# Substitutions in an antibody Fv modelled against GroES

The target was the co-chaperonin GroES from Streptococcus anginosus.

Target sequence: MLKPLGDRVVLKVEEKEQKVGGFVIAGAGQDATKTAKVVAAGDGIRTLNGELVAPSVKAGDTVLVESHAGIEVKDGEEKYLVVNEANILAIVE

Starting Fv, numbered sequentially along each chain: VH: DVQLVESGGGLVQPGGSRKLSCAASGFLFDLYRMHWVRQAPEKGLEWVAYILSSGSKTYYADTVKGRFTISRDNPKNTLFLQMTSLRSEDTAMYYCARAENGVSGIWDGIDVWGAGTTVTVSS VL: DIQLTQSPASLAVSLGQRVTISCRASESVSDDGNSYMQWYQQKPGQPPKLLIYAADNLESGVPARFSGSGSGTDFSLNIHPVEEDDIAMYFCQQDLSGLLTFGGGTKLEIK

Co-folded model of the target and the binder:
Amino acid sequence: MLKPLGDRVVLKVEEKEQKVGGFVIAGAGQDATKTAKVVAAGDGIRTLNGELVAPSVKAGDTVLVESHAGIEVKDGEEKYLVVNEANILAIVE
Amino acid sequence: DVQLVESGGGLVQPGGSRKLSCAASGFLFDLYRMHWVRQAPEKGLEWVAYILSSGSKTYYADTVKGRFTISRDNPKNTLFLQMTSLRSEDTAMYYCARAENGVSGIWDGIDVWGAGTTVTVSS
Amino acid sequence: DIQLTQSPASLAVSLGQRVTISCRASESVSDDGNSYMQWYQQKPGQPPKLLIYAADNLESGVPARFSGSGSGTDFSLNIHPVEEDDIAMYFCQQDLSGLLTFGGGTKLEIK
């Protein structure tokens, strides 16, 4: 399992809703954002005063992220996305 | 290592019922869409059903709709297929299978398969 | 349902030769520049193994002598050079509309 450093977050991108019976709910392939589950979050970054500031997300959260953000990484045969916290737009409640 | 282990197959009478189980290990099961795929003796592959990672939606082939129910228990890393009103044409090897979403959320195929469990519907 | 027709149903080739297996879909399985076509290998007594996803992407750990191509309704799996380890059934599979279908399979033998 990947252990992210700093303000990095490991995400599993969620499955997109599939078409049913043939045609297309239009526009989904061009979305500016995508939804992902947080798998792991780093311990955070230190301020100039030495304080450790943890990321605002934690494992188990569902988040909205920019579609082209981050880097694909593999852990064994599993595909994950690693982003910096700044690329996470919102927690989906 | 990633593993999918099916169980619950066997001989059953026409019109009978059978519940298949699939134990998953070596990966975060609740992050993955799961499938059942079957293969009749000396025949090709037939998709049976899939269920979203959360369990919120299920999808079925027309040949089994109304008779089969796919479900999952995410805390126990277990996938199920409840089969009812079984017919001779349901005789097959049943595979538990994992689909990969990739980083785009578009399917990158069925990347992990179990060894299968055989269901034989015969009088 | 989108039906997939594979050809040939079986073939036998010499080691080192090129094999091309065709899969034709009854409707396009391509949308927004993505092709929803996979290829699987199934050796006797084993479950299927993913070879190619999204028409032309090689799955991790699959030898580079396998390749996929095509779009729309016409797709191909290519094996070159063929090795003894390639004796298997090969299946194409589409998942464009959330209802998955497989081709009928192609049996590859070494003569």

All structures and binding outcomes described here came from computation, and none was measured.

## 1. Heavy-chain N101Q

Predicted binding was weaker with N101Q, in CDR-H3, so the starting design remained the baseline. Asparagine had hydrogen-bonded to the backbone of target V13 and to target E15, against which it also rested. Glutamine kept the V13 bond and still lay against E15 but no longer bonded to it, suggesting that the extra methylene misplaced the amide.

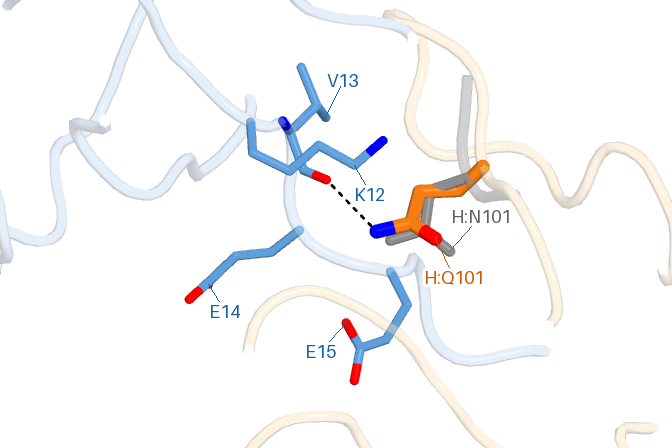
Heavy-chain N101Q near target K12, V13, E14 and E15, with the old side chain gray, the new one orange and target residues blue. Only one of the repeated predictions is pictured each time, with dashes for its possible hydrogen bonds; the description keeps to bonds found in a majority of the models.

## 2. Heavy-chain L52R

The CDR-H2 substitution L52R left predicted binding about the same and was not kept. Leucine had rested against target E15. Arginine preserved that contact and added a salt bridge and a hydrogen bond to the glutamate's backbone, but heavy-chain S53 lost its side-chain bond to E15. The gains and the loss may have cancelled.

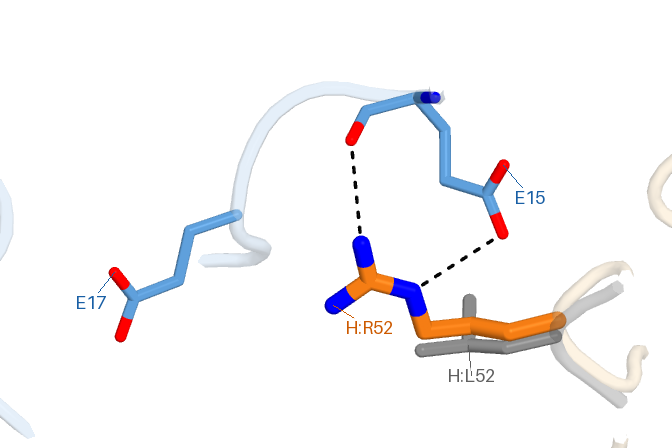
Heavy-chain L52R with target E15 and E17.

## 3. Light-chain S97A

S97A, in CDR-L3, scored about level with the baseline and was set aside. Serine had only grazed target K19, and alanine made similarly faint contact with target V24. The hydroxyl appeared to contribute little at this edge of the interface.

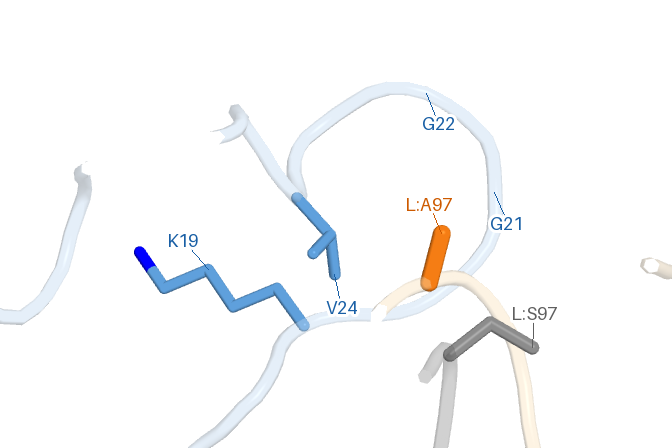
Light-chain S97A with target K19, G21, G22 and V24.

## 4. Heavy-chain L31N

With L31N, in CDR-H1, the Fv was predicted to bind far worse, and leucine was retained. It had lain against target K12 and K37, strand residues whose long aliphatic stems can accommodate a hydrophobic neighbour. The mutant could not be placed reliably on the target, so its contacts were unknown, but a shorter, polar side chain plausibly covered those stems poorly.

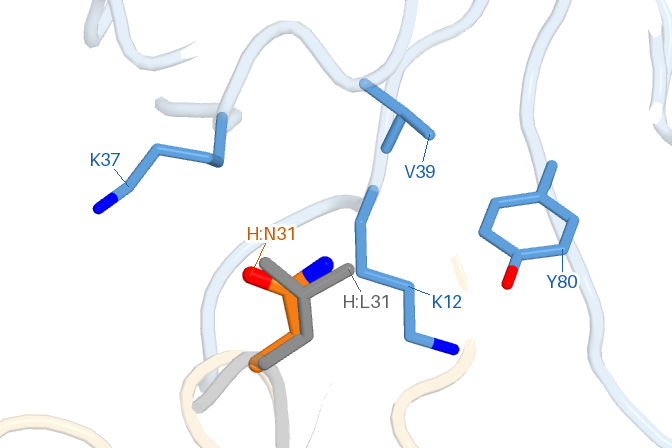
Heavy-chain L31N laid onto the earlier design's pose, with target K12, K37, V39 and Y80.

## 5. Heavy-chain L28T

The modelled interaction was essentially unchanged by L28T, in CDR-H1, and the baseline stood. Leucine's contact with target M1 gave way to a hydrogen bond from the threonine backbone to target E78. Meanwhile, heavy-chain R98 lost its salt bridge and packing with E78 and bonded to the backbone of target E77. These arrangements seemed roughly equivalent.

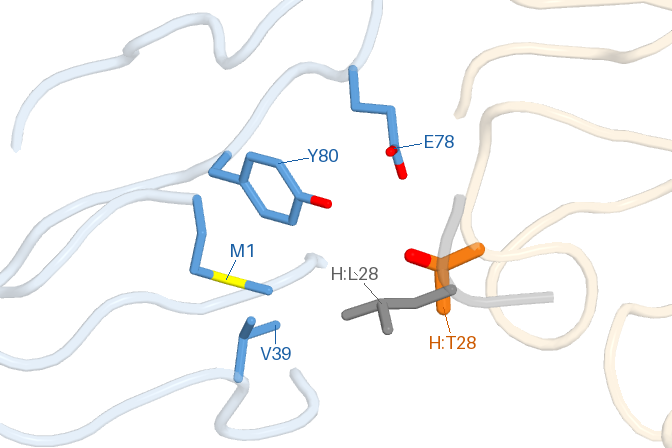
Heavy-chain L28T with target M1, V39, E78 and Y80.

## 6. Heavy-chain N101F

N101F scored below the baseline and was dropped. The ring lay against target E15 but could not reproduce asparagine's hydrogen bonds to E15 and the target V13 backbone. Heavy-chain S53 also lost its bonds to E15. A new salt bridge from heavy-chain R33 to that glutamate apparently did not compensate.

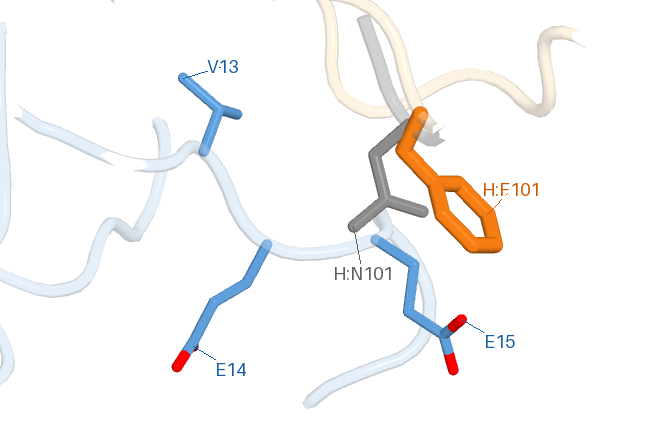
Heavy-chain N101F with target V13, E14 and E15.

## 7. Heavy-chain N101Y

The N101Y mutant was predicted to bind worse and was not retained. Despite its hydroxyl, tyrosine merely rested against target E15, forming neither of asparagine's hydrogen bonds. Heavy-chain R33 again paired with E15, while heavy-chain S53 lost its side-chain bond there. A polar group at the far end of a ring seemed a poor replacement for a compact amide.

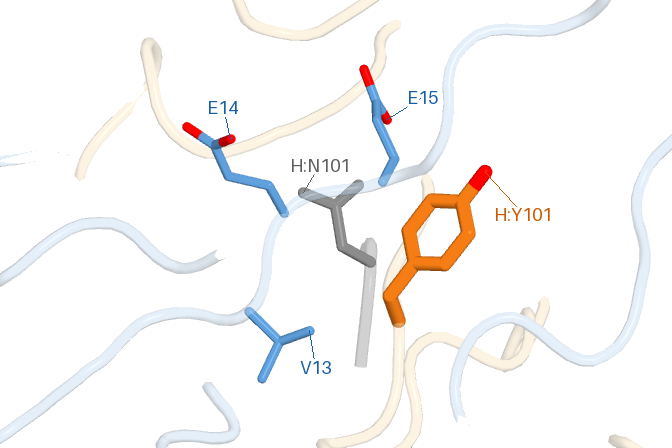
Heavy-chain N101Y with target V13, E14 and E15.

## 8. Heavy-chain D108K

The modelled interaction became much weaker with D108K, in CDR-H3, so aspartate stayed. It had formed a salt bridge with target K79. No dependable binding geometry emerged for the mutant, but the charge reversal would be expected to replace that attraction with repulsion between lysines.

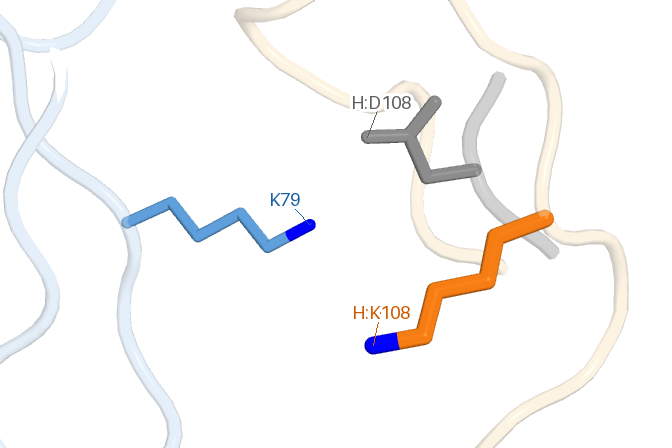
Heavy-chain D108K with target K79.

## 9. Heavy-chain N101D

N101D scored far below the baseline and was discarded. Its position on the target was too uncertain for contacts to be assigned. Aspartate is about the size of asparagine, but lacks the amide donor suited to bonding with the target V13 backbone and E15. It would also bring negative charge close to E15, which may explain why it fared worse than the neutral replacements.

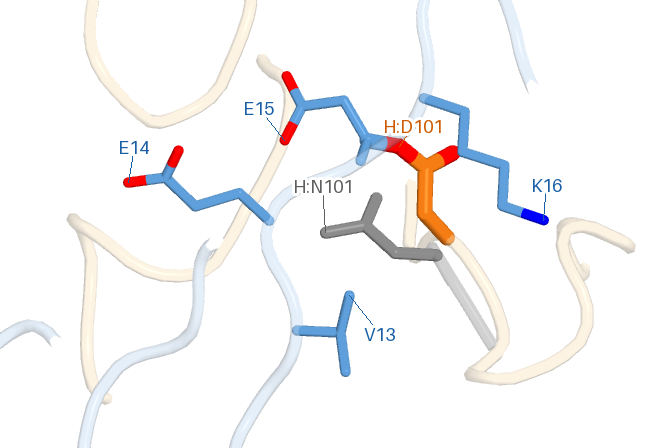
Heavy-chain N101D with target V13, E14, E15 and K16.

## 10. Light-chain L96M

L96M, in CDR-L3, made little difference to predicted binding and was not adopted. Leucine had only brushed target Q18, whereas methionine settled against target V24, as did light-chain D31. Although methionine and valine are compatible hydrophobic partners, added contact with this target loop brought no evident benefit.

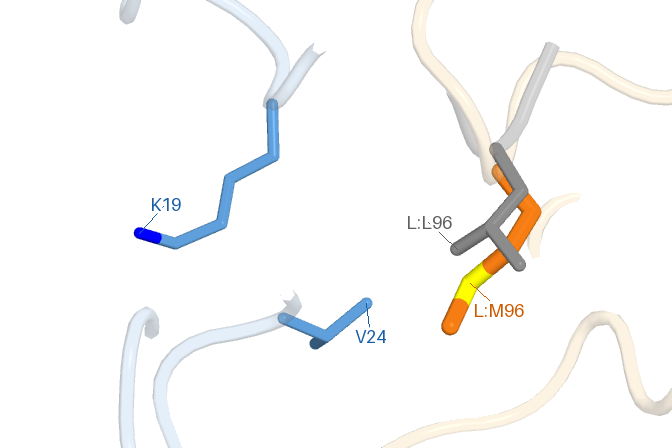
Light-chain L96M with target K19 and V24.

## 11. Heavy-chain Y59F

Predicted binding held about steady with Y59F, in CDR-H2, and the baseline was unchanged. Tyrosine had made no consistent contact with the target, while phenylalanine lay against target V20. This nonpolar contact was perhaps too peripheral to matter.

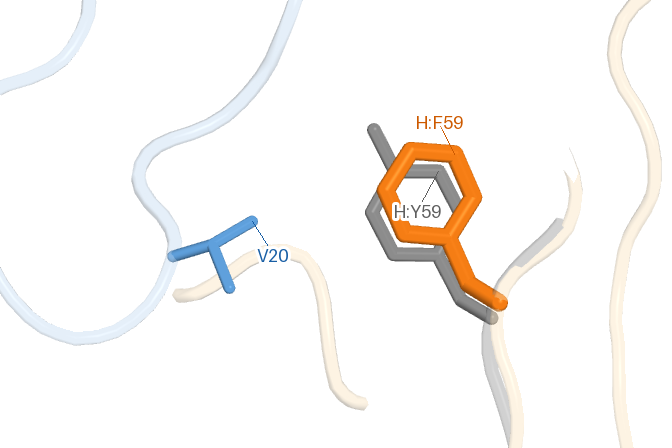
Heavy-chain Y59F with target V20.

## 12. Heavy-chain Y32F

Predicted binding was stronger with Y32F, in CDR-H1, and this mutant became the baseline. Tyrosine had both rested against target K12 and hydrogen-bonded to it. Phenylalanine gave up the bond, kept the packing and also met target E78, while heavy-chain V103 gained contact with target K79. Removing the hydroxyl may have allowed a closer fit against these strand residues, worth more than the lost bond.

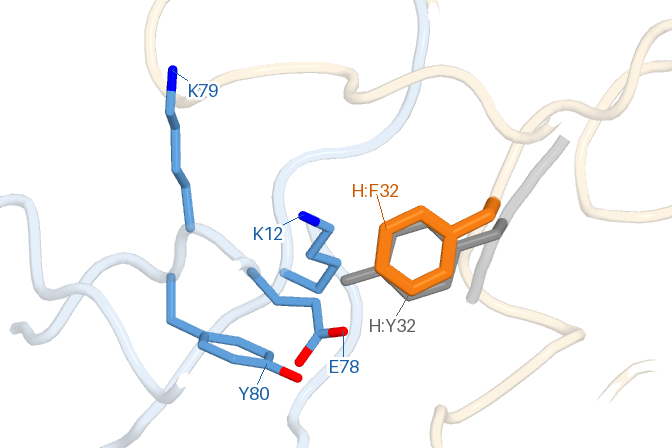
Heavy-chain Y32F with target K12, E78, K79 and Y80.

## 13. Heavy-chain D111K

Added to the Y32F baseline, the CDR-H3 substitution D111K made predicted binding much weaker and was rejected. Aspartate had been in marginal contact with target E77. Lysine might have paired with that glutamate, but instead lay near the positively charged target K79. Heavy-chain E100 and V103 lost their packing against K79, and heavy-chain N101 lost its hydrogen bond to target E15. Repulsion probably unsettled the wider loop.

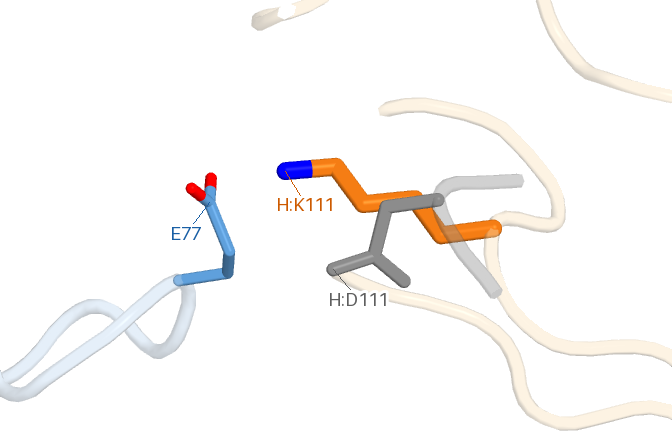
Heavy-chain D111K with target E77.

## 14. Heavy-chain E100W

The E100W mutant, altered in CDR-H3, was predicted to bind far worse and was not pursued. Glutamate had formed a salt bridge with target K12, lain against target K79 and hydrogen-bonded to the K79 backbone. The mutant had no trustworthy placement on the target. A bulky, neutral indole could not supply the salt bridge and may also have crowded the site.

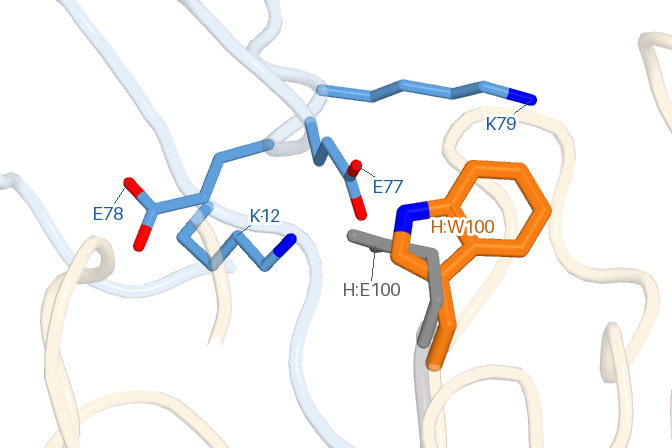
Heavy-chain E100W with target K12, E77, E78 and K79.

## 15. Heavy-chain D111N

With D111N the modelled interaction grew stronger, and the substitution joined Y32F in the baseline. Where aspartate had scarcely reached target E77, asparagine hydrogen-bonded to its backbone. A neutral amide probably suited a position near both acidic E77 and basic target K79, since it offered a hydrogen-bond donor without being repelled by either.

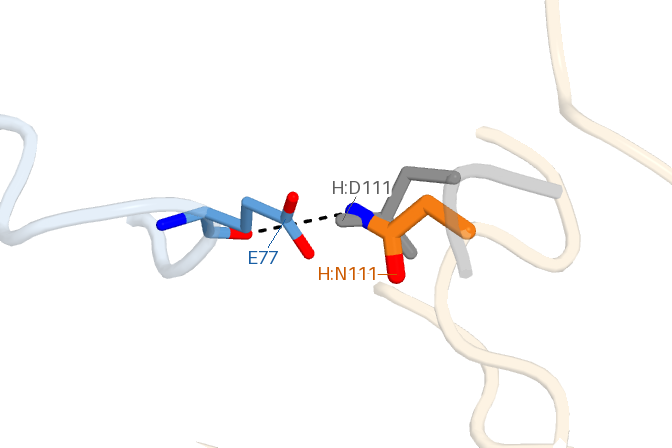
Heavy-chain D111N with target E77.

## 16. Heavy-chain L31G

L31G scored far below the baseline of Y32F+D111N and was not carried forward. Leucine's packing against target K12 and K37 dwindled to a faint contact with K12, and heavy-chain L28 lost touch with target M1. Together with L31N, this suggested that the position needed a sizeable nonpolar side chain, although glycine may also have loosened the loop.

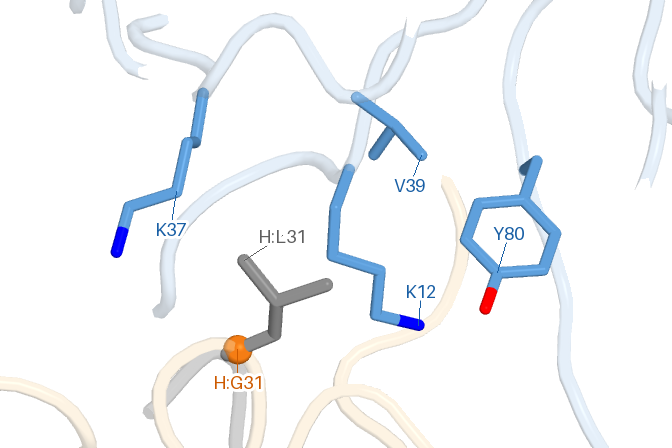
Heavy-chain L31G with target K12, K37, V39 and Y80.

## 17. Heavy-chain N101Q

On the Y32F+D111N baseline, N101Q again gave weaker predicted binding, and asparagine was kept. Glutamine held the hydrogen bond to the target V13 backbone, but this time lost both the bond to target E15 and the packing against it. The longer amide thus appeared to fit poorly in either background.

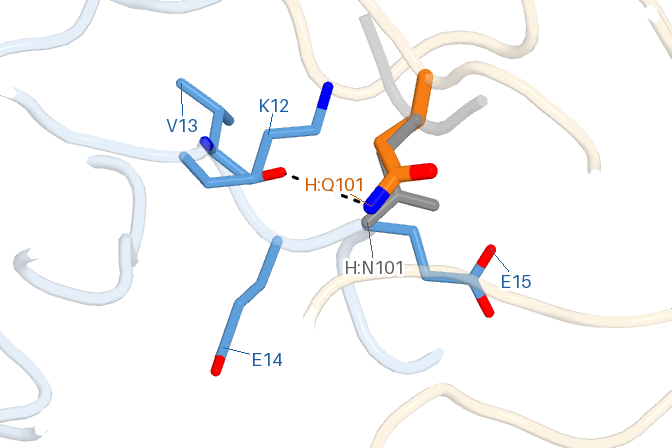
Heavy-chain N101Q with target K12, V13, E14 and E15.

## The resulting design

The best design carried heavy-chain Y32F+D111N and an unaltered light chain. It was predicted to bind far better than the starting Fv, with moderate confidence in the modelled interface.

Final sequence: VH: DVQLVESGGGLVQPGGSRKLSCAASGFLFDLFRMHWVRQAPEKGLEWVAYILSSGSKTYYADTVKGRFTISRDNPKNTLFLQMTSLRSEDTAMYYCARAENGVSGIWDGINVWGAGTTVTVSS VL: DIQLTQSPASLAVSLGQRVTISCRASESVSDDGNSYMQWYQQKPGQPPKLLIYAADNLESGVPARFSGSGSGTDFSLNIHPVEEDDIAMYFCQQDLSGLLTFGGGTKLEIK

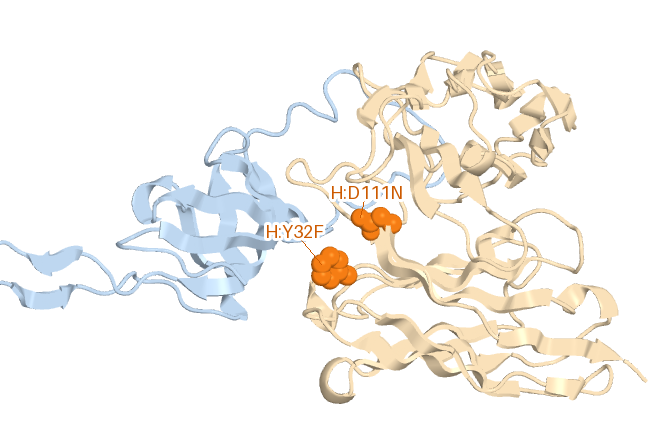
The whole final complex, with the target pale blue, the binder pale orange and the side chains of heavy-chain Y32F+D111N as orange spheres.

## What the predictions favored against GroES

The heavy chain carried most of the modelled interface, centred on target K12, E15 and the stretch from E77 to K79. The predictions favored acidic partners for the target lysines, with heavy-chain E100 facing K12 and heavy-chain D108 facing K79. They also favored nonpolar packing from heavy-chain L31 against target K12 and K37, and from heavy-chain F32 against target K12 and E78.

Short, neutral amides were preferred at heavy-chain 101, bonding to target E15 and the V13 backbone, and at heavy-chain 111, bonding to the target E77 backbone. Heavy-chain V103, which met target V13, E72 and K79 to L81, was never varied, so its preferences remained unknown. The same held for the salt bridges from heavy-chain K57 to target E17 and heavy-chain R98 to target E78.

Within the heavy chain, the predictions argued against lysine at 108 or 111 near target K79, tryptophan at 100, a small or polar residue at 31, and a longer, aromatic or acidic one at 101. An extra salt bridge to target E15 or added packing against target V20 and V24 offered no clear predicted gain.